Scientist: The target is the BLUF domain-containing protein from Sphingomonas daechungensis, perhaps only one domain of it, and its sequence is: MQLTSVTYTSLARANLPQAELETIQELSRAQNRAADITGLLVFNGTHFLQVVEGPERAIQGLIDRLRQDPRHSGFEIRDQRKVVSRSFPDWQMELIQVAPSLFEAREAIVDCLPDTVSDVIHMRLLRMTELISTISFQN
The starting design, a minibinder of 75 residues, is: SRAKEELERLIDEMIAAMIKAKSEEEIDRVAEEYFRKSEEALAQVPASDAEDYRFDLRHYAELAKSLLRFAEERQ

Predicted complex (target, then binder):
Amino acid sequence: MQLTSVTYTSLARANLPQAELETIQELSRAQNRAADITGLLVFNGTHFLQVVEGPERAIQGLIDRLRQDPRHSGFEIRDQRKVVSRSFPDWQMELIQVAPSLFEAREAIVDCLPDTVSDVIHMRLLRMTELISTISFQN
Amino acid sequence: SRAKEELERLIDEMIAAMIKAKSEEEIDRVAEEYFRKSEEALAQVPASDAEDYRFDLRHYAELAKSLLRFAEERQ
Repeated sequence: MQLTSVTYTSLARANLPQAELETIQELSRAQNRAADITGLLVFNGTHFLQVVEGPERAIQGLIDRLRQDPRHSGFEIRDQRKVVSRSFPDWQMELIQVAPSLFEAREAIVDCLPDTVSDVIHMRLLRMTELISTISFQN
Repeated sequence: SRAKEELERLIDEMIAAMIKAKSEEEIDRVAEEYFRKSEEALAQVPASDAEDYRFDLRHYAELAKSLLRFAEERQ
């Protein structure tokens, strides 16, 4: 089966409530299960970073919906590639919330990733989270 | 391999430099410097790995610039 993996970043709506984050996760899980999409959503208080994987048509449909979603802005695809296996085979959508500090962000990501995550995706998640958590909070 | 380890080190150094940058122009200069520093190691890894590393070097710079624009707009 040919799978597509997409990584994106976006700016979350200001003061997004915790309850709304939980609703986003629950609705995403249901929609992703139906579309054979798996992935990870990281939120640091200001930005989303997401990796999603699945059939190409399903992924394109998700991207089209994400571009129109008013709960975030500044949607930018950071990587899009074909892959032979899933990094998150059992996660319809897992939300990881990270503290703004670099140290806590690294540990939250490292400790939560399943063994199936490729080294490439692992390092990208660590590095993108580091950038987001440091630059977005600088003055 | 040694070449891969060198590339991973260079990417982490580039990110540390971008975190300190104060402008998009400075981020572009850092990216150019680290592409140059990476050329020898890129030649020593398989072509598919080299493509992934070149992609990463470029896209970390683009992400850093996007984040800097966000931080400036917030101010």
How does it sit?

Colleague: Everything here, from the structures to the binding effects, is computed; none of it is measured. In the model, the binder lays two of its helices, helix 1 and helix 3, against the target. Helix 1 centres on the target's R127: E8 and D12 form salt bridges with it, E8 adds a backbone hydrogen bond, and I11 and I15 pack against it. I19 sits further along, by the target's E130 and T134. On helix 3, D52 pairs with the target's R81 and D56 with its R124. Y60, L63 and L67 cover a greasier strip that includes the target's M128, L131, I132 and I135. F70 lies near the target's L11, H47 and S136. So the target offers arginines beside a nonpolar patch, and the binder answers with acids and nonpolar side chains.

Scientist: Start with D56→L, on helix 3. What is its impact on predicted binding strength?

Colleague: Predicted binding strength decreases, and by a lot, so the starting design remains the working design. D56 forms a salt bridge with the target's R124. Leucine has no charge to offer that arginine, which probably explains much of the loss. The model no longer settles on a docked arrangement it trusts, so there are no new contacts to read.

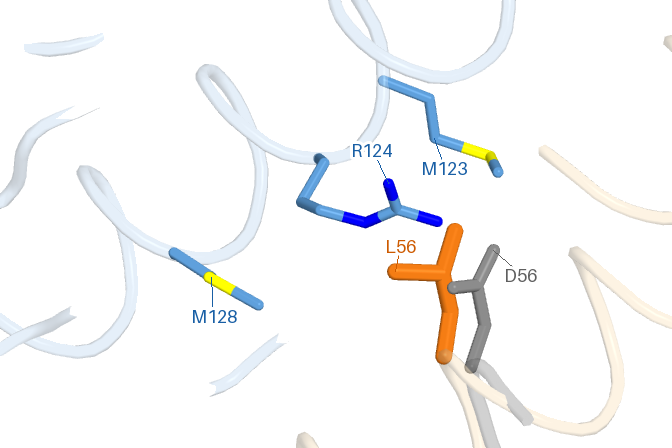
Close-up of D56→L, with the old side chain in gray, the new one in orange and the target's M123, R124 and M128 in blue. Only one of the repeated predictions is pictured each time, with dashes for its possible hydrogen bonds; the description keeps to bonds found in a majority of the models.

Scientist: Next, I11→E on helix 1. Is this variant predicted to bind the target more strongly?

Colleague: No, it is predicted to bind more weakly, and the working design is unchanged. I11 packs on the target's R127. E11 still does, and it adds a salt bridge to that arginine, which sounds like a gain. But E8 loses its own salt bridge with R127 in the same model. One acid seems to replace another, at the price of a nonpolar side chain.

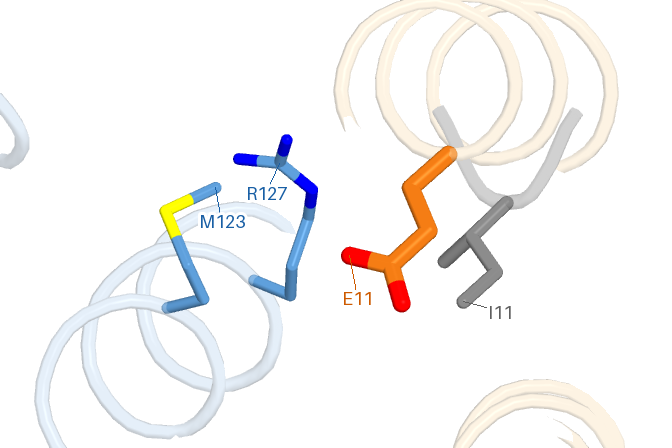
Close-up of I11→E beside the target's M123 and R127.

Scientist: Weaker or stronger: the binder with Y60→M, on helix 3?

Colleague: Neither, by prediction; the two are about level, and Y60 stays. The tyrosine packs on the target's R127, M128 and L131. Methionine keeps all three and also reaches R124. Elsewhere, D52 now touches the target's V120 and S66 hydrogen-bonds to its R78, while R74 loses a hydrogen bond to the backbone of its S136. Methionine is nonpolar too, so it plausibly fills the same role.

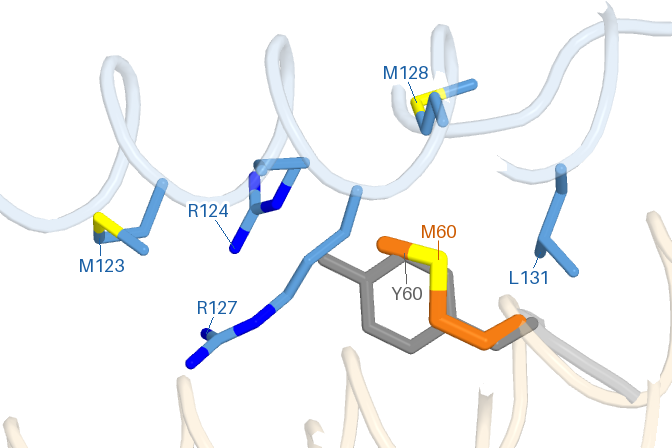
Close-up of Y60→M with the target's M123, R124, R127, M128 and L131.

Scientist: What does I15→P, in helix 1, do to predicted binding strength?

Colleague: It decreases sharply, and the edit is not carried forward. I15 packs on the target's R127 and L131. With proline there, the model has no docked arrangement it trusts, so the new contacts can't be compared. Proline is a poor fit inside a helix, so the likely harm is to the helix itself, and with it everything helix 1 presents to the target.

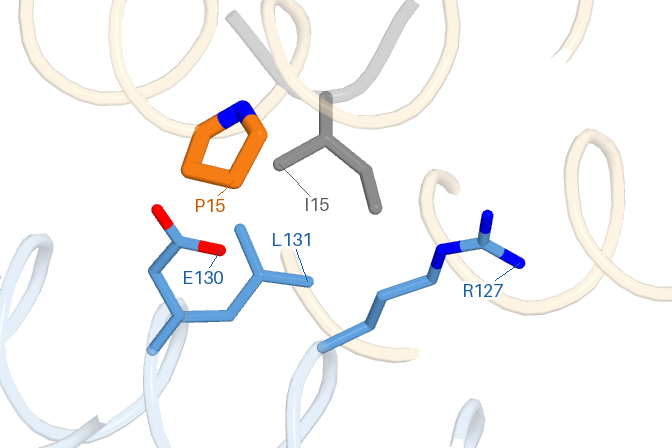
Close-up of I15→P near the target's R127, E130 and L131.

Scientist: Now F70→E, towards the end of helix 3. Is it predicted to bind more strongly?

Colleague: Yes, it is predicted to bind more strongly, and the design with E70 becomes the working design. F70 packs on the target's L11, H47 and S136. E70 gives up that packing for a hydrogen bond to H47, and L63 picks up a contact with the target's I132. A polar side chain probably suits this spot better than a large greasy ring, since H47 and S136 are themselves polar.

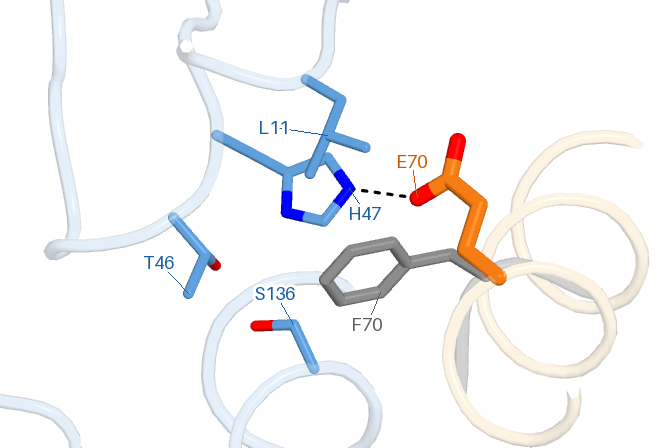
Close-up of F70→E with the target's L11, T46, H47 and S136.

Scientist: Weaker or stronger: the working design with L67→V, also on helix 3?

Colleague: Neither; the prediction puts them about level, and L67 stays. Leucine packs on the target's H47, L131, I132 and I135. The shorter valine keeps I132 and I135, loses H47 and L131, and touches S136 instead. Both side chains are nonpolar, which may be why the swap is tolerated.

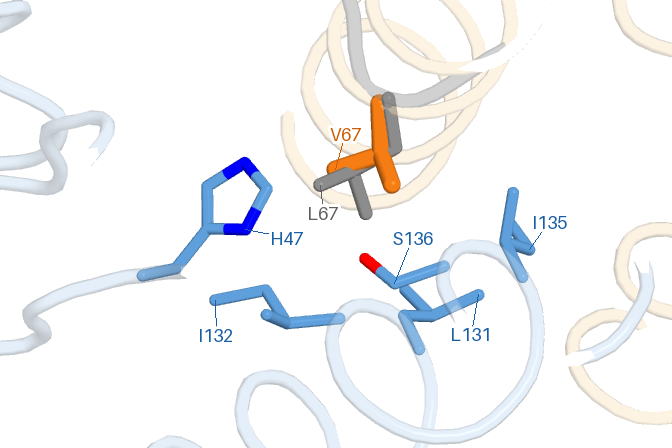
Close-up of L67→V with the target's H47, L131, I132, I135 and S136.

Scientist: Two edits together on helix 3: D52→E and L63→Y. What is their combined impact on predicted binding strength?

Colleague: Essentially none, so neither is kept. D52 pairs with the target's R81; the longer E52 pairs with both R81 and R124. L63 packs on the target's R78, M128, L131 and I132, and Y63 holds all four while adding T9. H59 also gains a contact with M128, but F55 loses one with R124. The contacts look richer, yet the prediction doesn't improve, and they don't say why. Nor can this design separate the two edits.

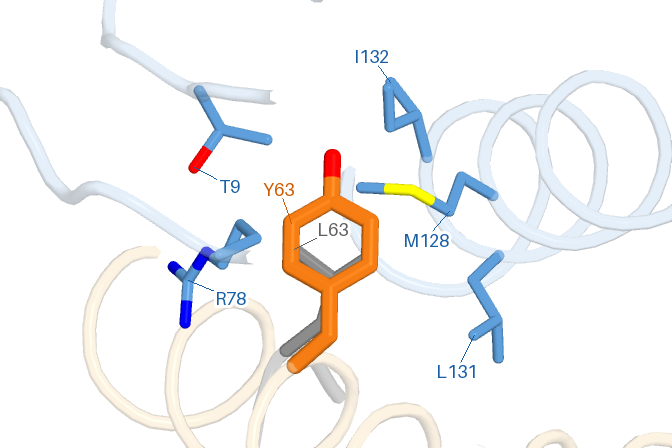
Close-up of L63→Y with the target's T9, R78, M128, L131 and I132.

Scientist: Back to position 60, this time Y60→F. Is that variant predicted to bind more strongly?

Colleague: Yes, it is predicted to bind more strongly, and F60 joins the working design. The ring still packs on the target's R127, M128 and L131, and now meets R124 as well. D52 gains a contact with the target's V120, and H59 one with its M128. The R124 contact can't be the whole story, because methionine made it too without a gain. An aromatic ring without tyrosine's polar hydroxyl may be what suits this largely greasy spot.

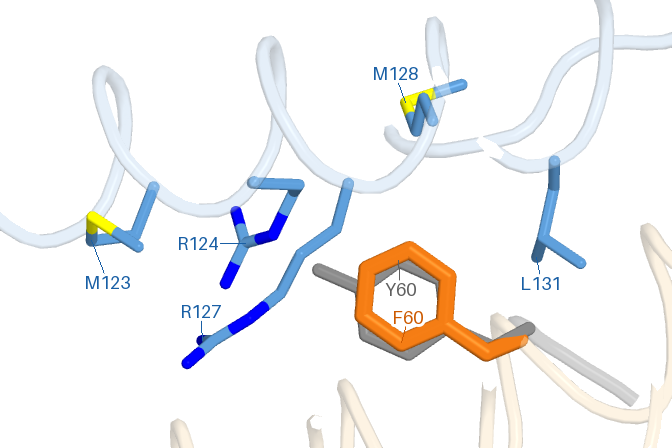
Close-up of Y60→F with the target's M123, R124, R127, M128 and L131.

Scientist: Another pair on helix 3: D52→E with H59→E. Weaker or stronger?

Colleague: Stronger, by prediction, and both edits enter the working design. D52 pairs with the target's R81 and touches V120; E52 keeps both and adds a salt bridge with R124. H59 packs on the target's R78 and M128; E59 gives up M128 but forms a salt bridge with R78. More negative charge facing arginines is a sensible reading. The edits arrive together, though, so neither can take the credit.

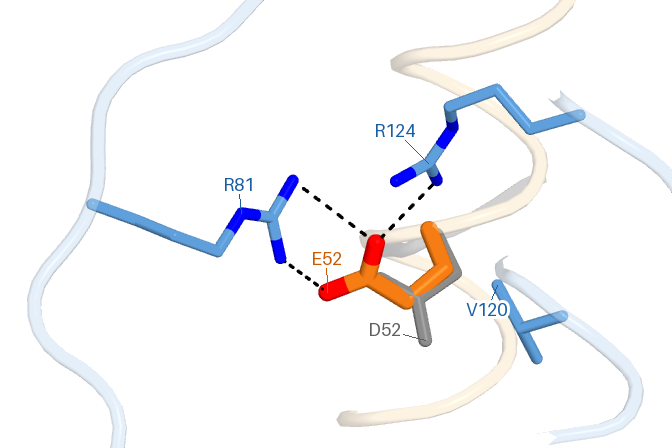
Close-up of D52→E with the target's R81, V120 and R124.

Scientist: F55→H, on the same helix: what is its impact on predicted binding strength?

Colleague: Binding strength is predicted to be about the same, and F55 stays. The phenylalanine packs on the target's D79 and R124. Histidine keeps D79, adding a hydrogen bond to it and another to the backbone of R78, but loses R124. On helix 1, I15 also gains a contact with the target's E130. New polar contacts may simply offset the lost packing.

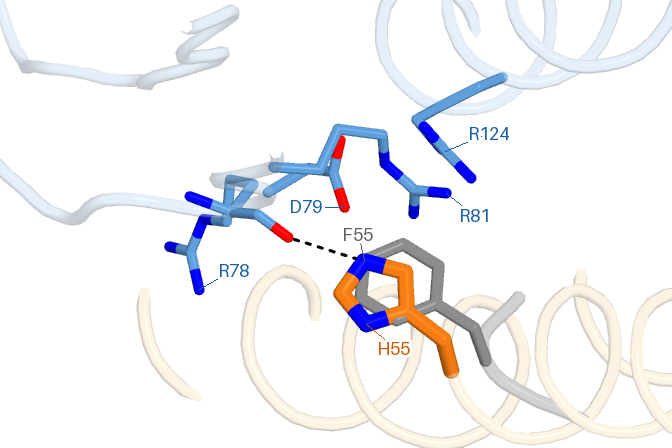
Close-up of F55→H with the target's R78, D79, R81 and R124.

Scientist: Over to helix 1, with I19→E. Is it predicted to bind more strongly?

Colleague: No, it comes out comparable, and I19 stays. The isoleucine packs on the target's T134. Glutamate still does, and adds a hydrogen bond to T134 and a backbone hydrogen bond to Q138. It also sits close to the target's E130, and two negative charges repel. That repulsion may cancel what the hydrogen bonds bring.

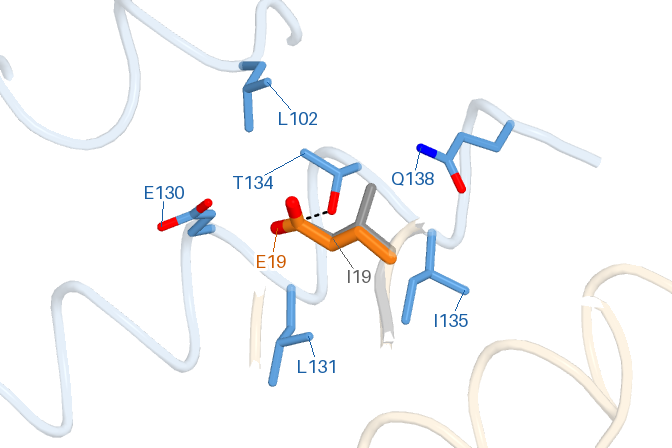
Close-up of I19→E with the target's L102, E130, L131, T134, I135 and Q138.

Scientist: Weaker or stronger: A71→L, near the end of helix 3?

Colleague: Neither; it is predicted to be about equal, and A71 stays. Alanine makes only a glancing contact with the target's N139. Leucine reaches I135, S136 and Q138 as well, but just as lightly. Away from the edit, D12 ends up close to the target's E130, a pairing of like charges. A bigger side chain that gains so little real contact would be expected to change little.

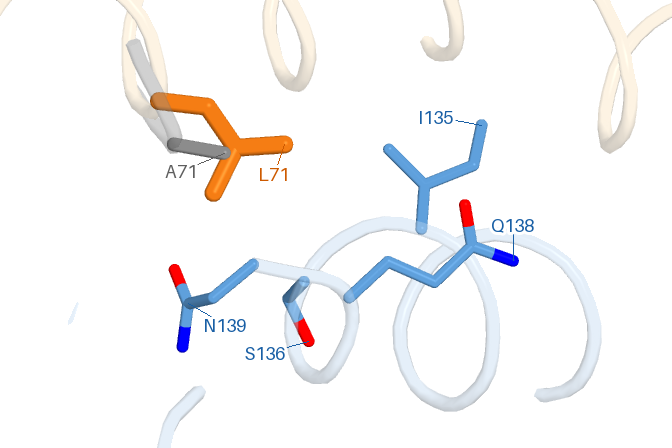
Close-up of A71→L with the target's I135, S136, Q138 and N139.

Scientist: Position 70 again, now E70→Q. What does it do to predicted binding strength?

Colleague: Binding strength is predicted to be unaffected, so E70 stays. Glutamate hydrogen-bonds to the target's H47, and so does glutamine. The two are similar in size and differ in charge, so a negative charge doesn't seem essential here. A polar side chain that can hydrogen-bond appears to be enough.

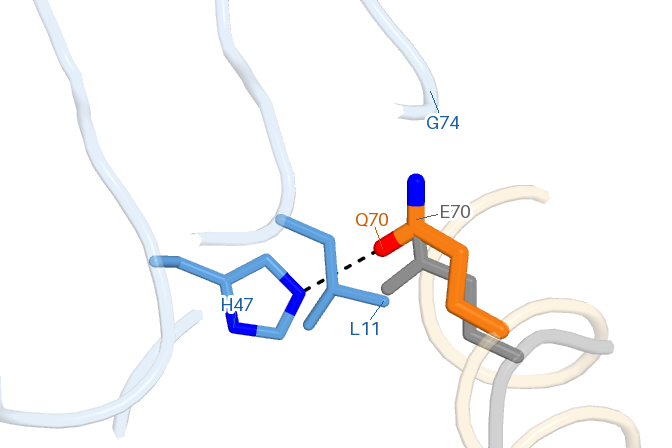
Close-up of E70→Q with the target's L11, H47 and G74.

Scientist: And S66→Y, on helix 3. Is that variant predicted to bind more strongly?

Colleague: No, it is predicted to be comparable, and S66 stays. Serine hydrogen-bonds to the target's E76. Tyrosine packs on E76 instead and hydrogen-bonds to the backbone of G74, while E70 gains packing on the target's H47. One set of modest contacts seems to replace another.

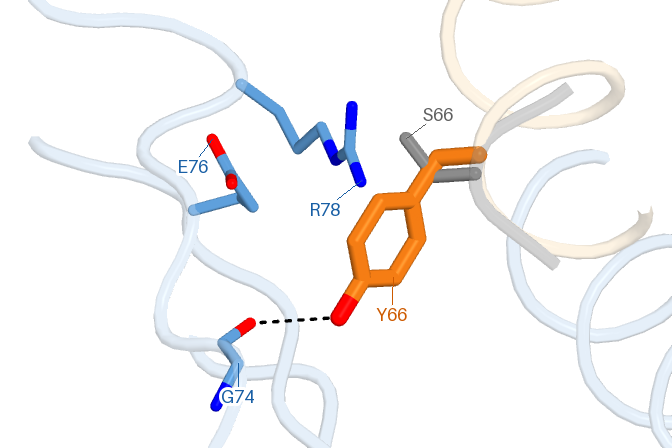
Close-up of S66→Y with the target's G74, E76 and R78.

Scientist: One edit on each helix: D12→K on helix 1 and L67→N on helix 3. Weaker or stronger?

Colleague: Much weaker, by prediction, and neither is carried forward. D12 forms a salt bridge with the target's R127. K12 can't, because it is positive too; it packs on E130 and lies near R106, another positive charge. L67 packs on the target's H47, L131, I132 and I135, while N67 keeps only I135. E8 also loses its backbone hydrogen bond to R127, I15 its packing there, and F60 its contact with R124. The new contacts, including a salt bridge from D56 to R127, don't make up for this. The reversed charge and the polar group in a greasy spot are both plausible causes, but nothing here separates them.

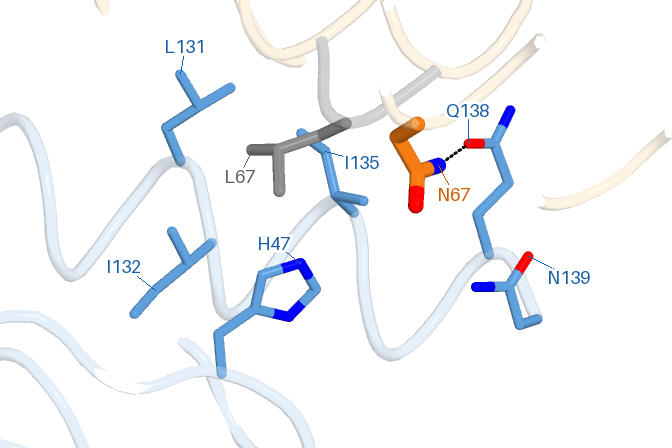
Close-up of L67→N with the target's H47, L131, I132, I135, Q138 and N139.

Scientist: E8→A, near the start of helix 1: what is its impact on predicted binding strength?

Colleague: Binding strength is predicted to decrease, so E8 stays. The glutamate has a salt bridge and a backbone hydrogen bond to the target's R127. Alanine loses both and hardly meets that arginine. I11 gains a contact with the target's M123, but E59 stops packing on its R78. Losing the negative charge beside R127 is the likeliest reason.

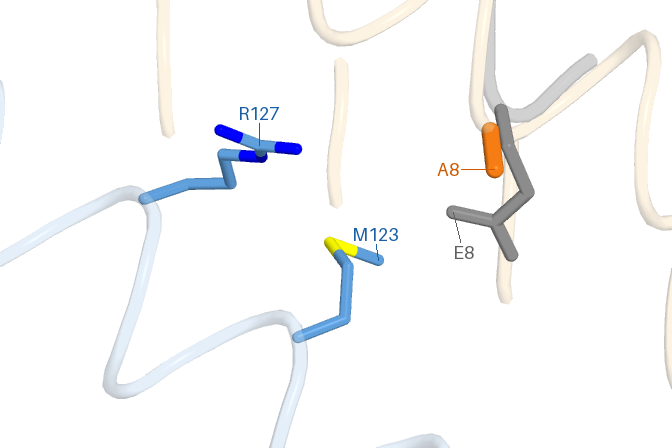
Close-up of E8→A with the target's M123 and R127.

Scientist: What about E59→Q, on helix 3? Is it predicted to bind more strongly?

Colleague: No, it appears comparable in the predictions, and E59 stays. Glutamate packs on the target's R78 and forms a salt bridge with it. Glutamine loses the salt bridge and most of the contact, though S66 now hydrogen-bonds to R78, which may compensate. So the charge at 59 doesn't look decisive.

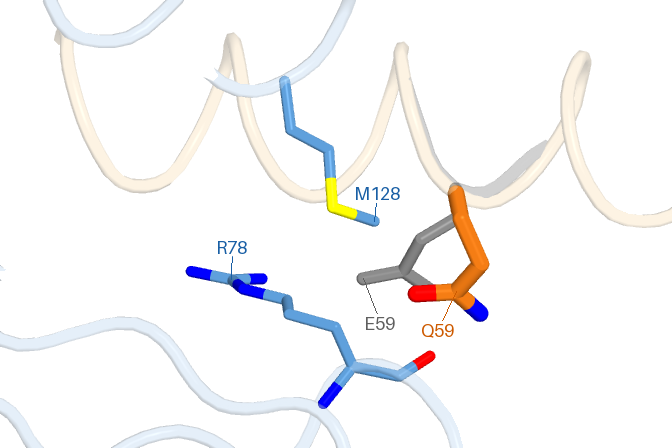
Close-up of E59→Q with the target's R78 and M128.

Scientist: Where does that leave the working design?

Colleague: The best design overall carries D52→E, H59→E, Y60→F and F70→E. It is predicted to bind far more strongly than the starting design, and the model is confident in its interface.
The final sequence is: SRAKEELERLIDEMIAAMIKAKSEEEIDRVAEEYFRKSEEALAQVPASDAEEYRFDLREFAELAKSLLREAEERQ

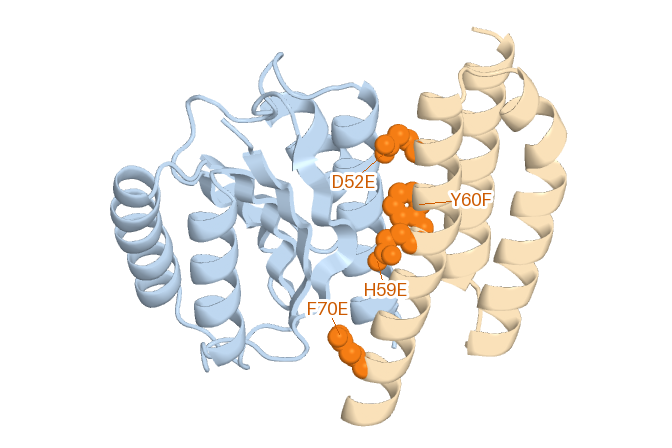
The whole final complex, with the target in pale blue, the binder in pale orange and the side chains that differ from the start as orange spheres.

Scientist: So what does this target want from a binder?

Colleague: The predictions favor acids facing its arginines. Keep E8 for R127 and D56 for R124, since replacing either with a nonpolar residue costs predicted strength. D12 also pairs with R127, but its only test is tangled up with L67→N. Glutamate at 52 can reach both R81 and R124; it comes with a predicted gain in one pair of edits and with no change in another, so its own value is unsettled. At 59, glutamate and glutamine come out about level.

Between those charges, the predictions favor nonpolar side chains. Position 60 does best with phenylalanine, ahead of tyrosine and methionine. Position 67 accepts leucine or valine, and asparagine there is suspect but not tested alone. Position 11 prefers isoleucine to glutamate, even with an arginine beside it. Position 70 is different: near H47, glutamate or glutamine is favored over phenylalanine.

Positions 19, 55, 66 and 71 look tolerant of the changes tried. What the predictions say to avoid is losing the acid at position 8 or 56, putting proline inside helix 1, and assuming that an extra contact always brings a predicted gain.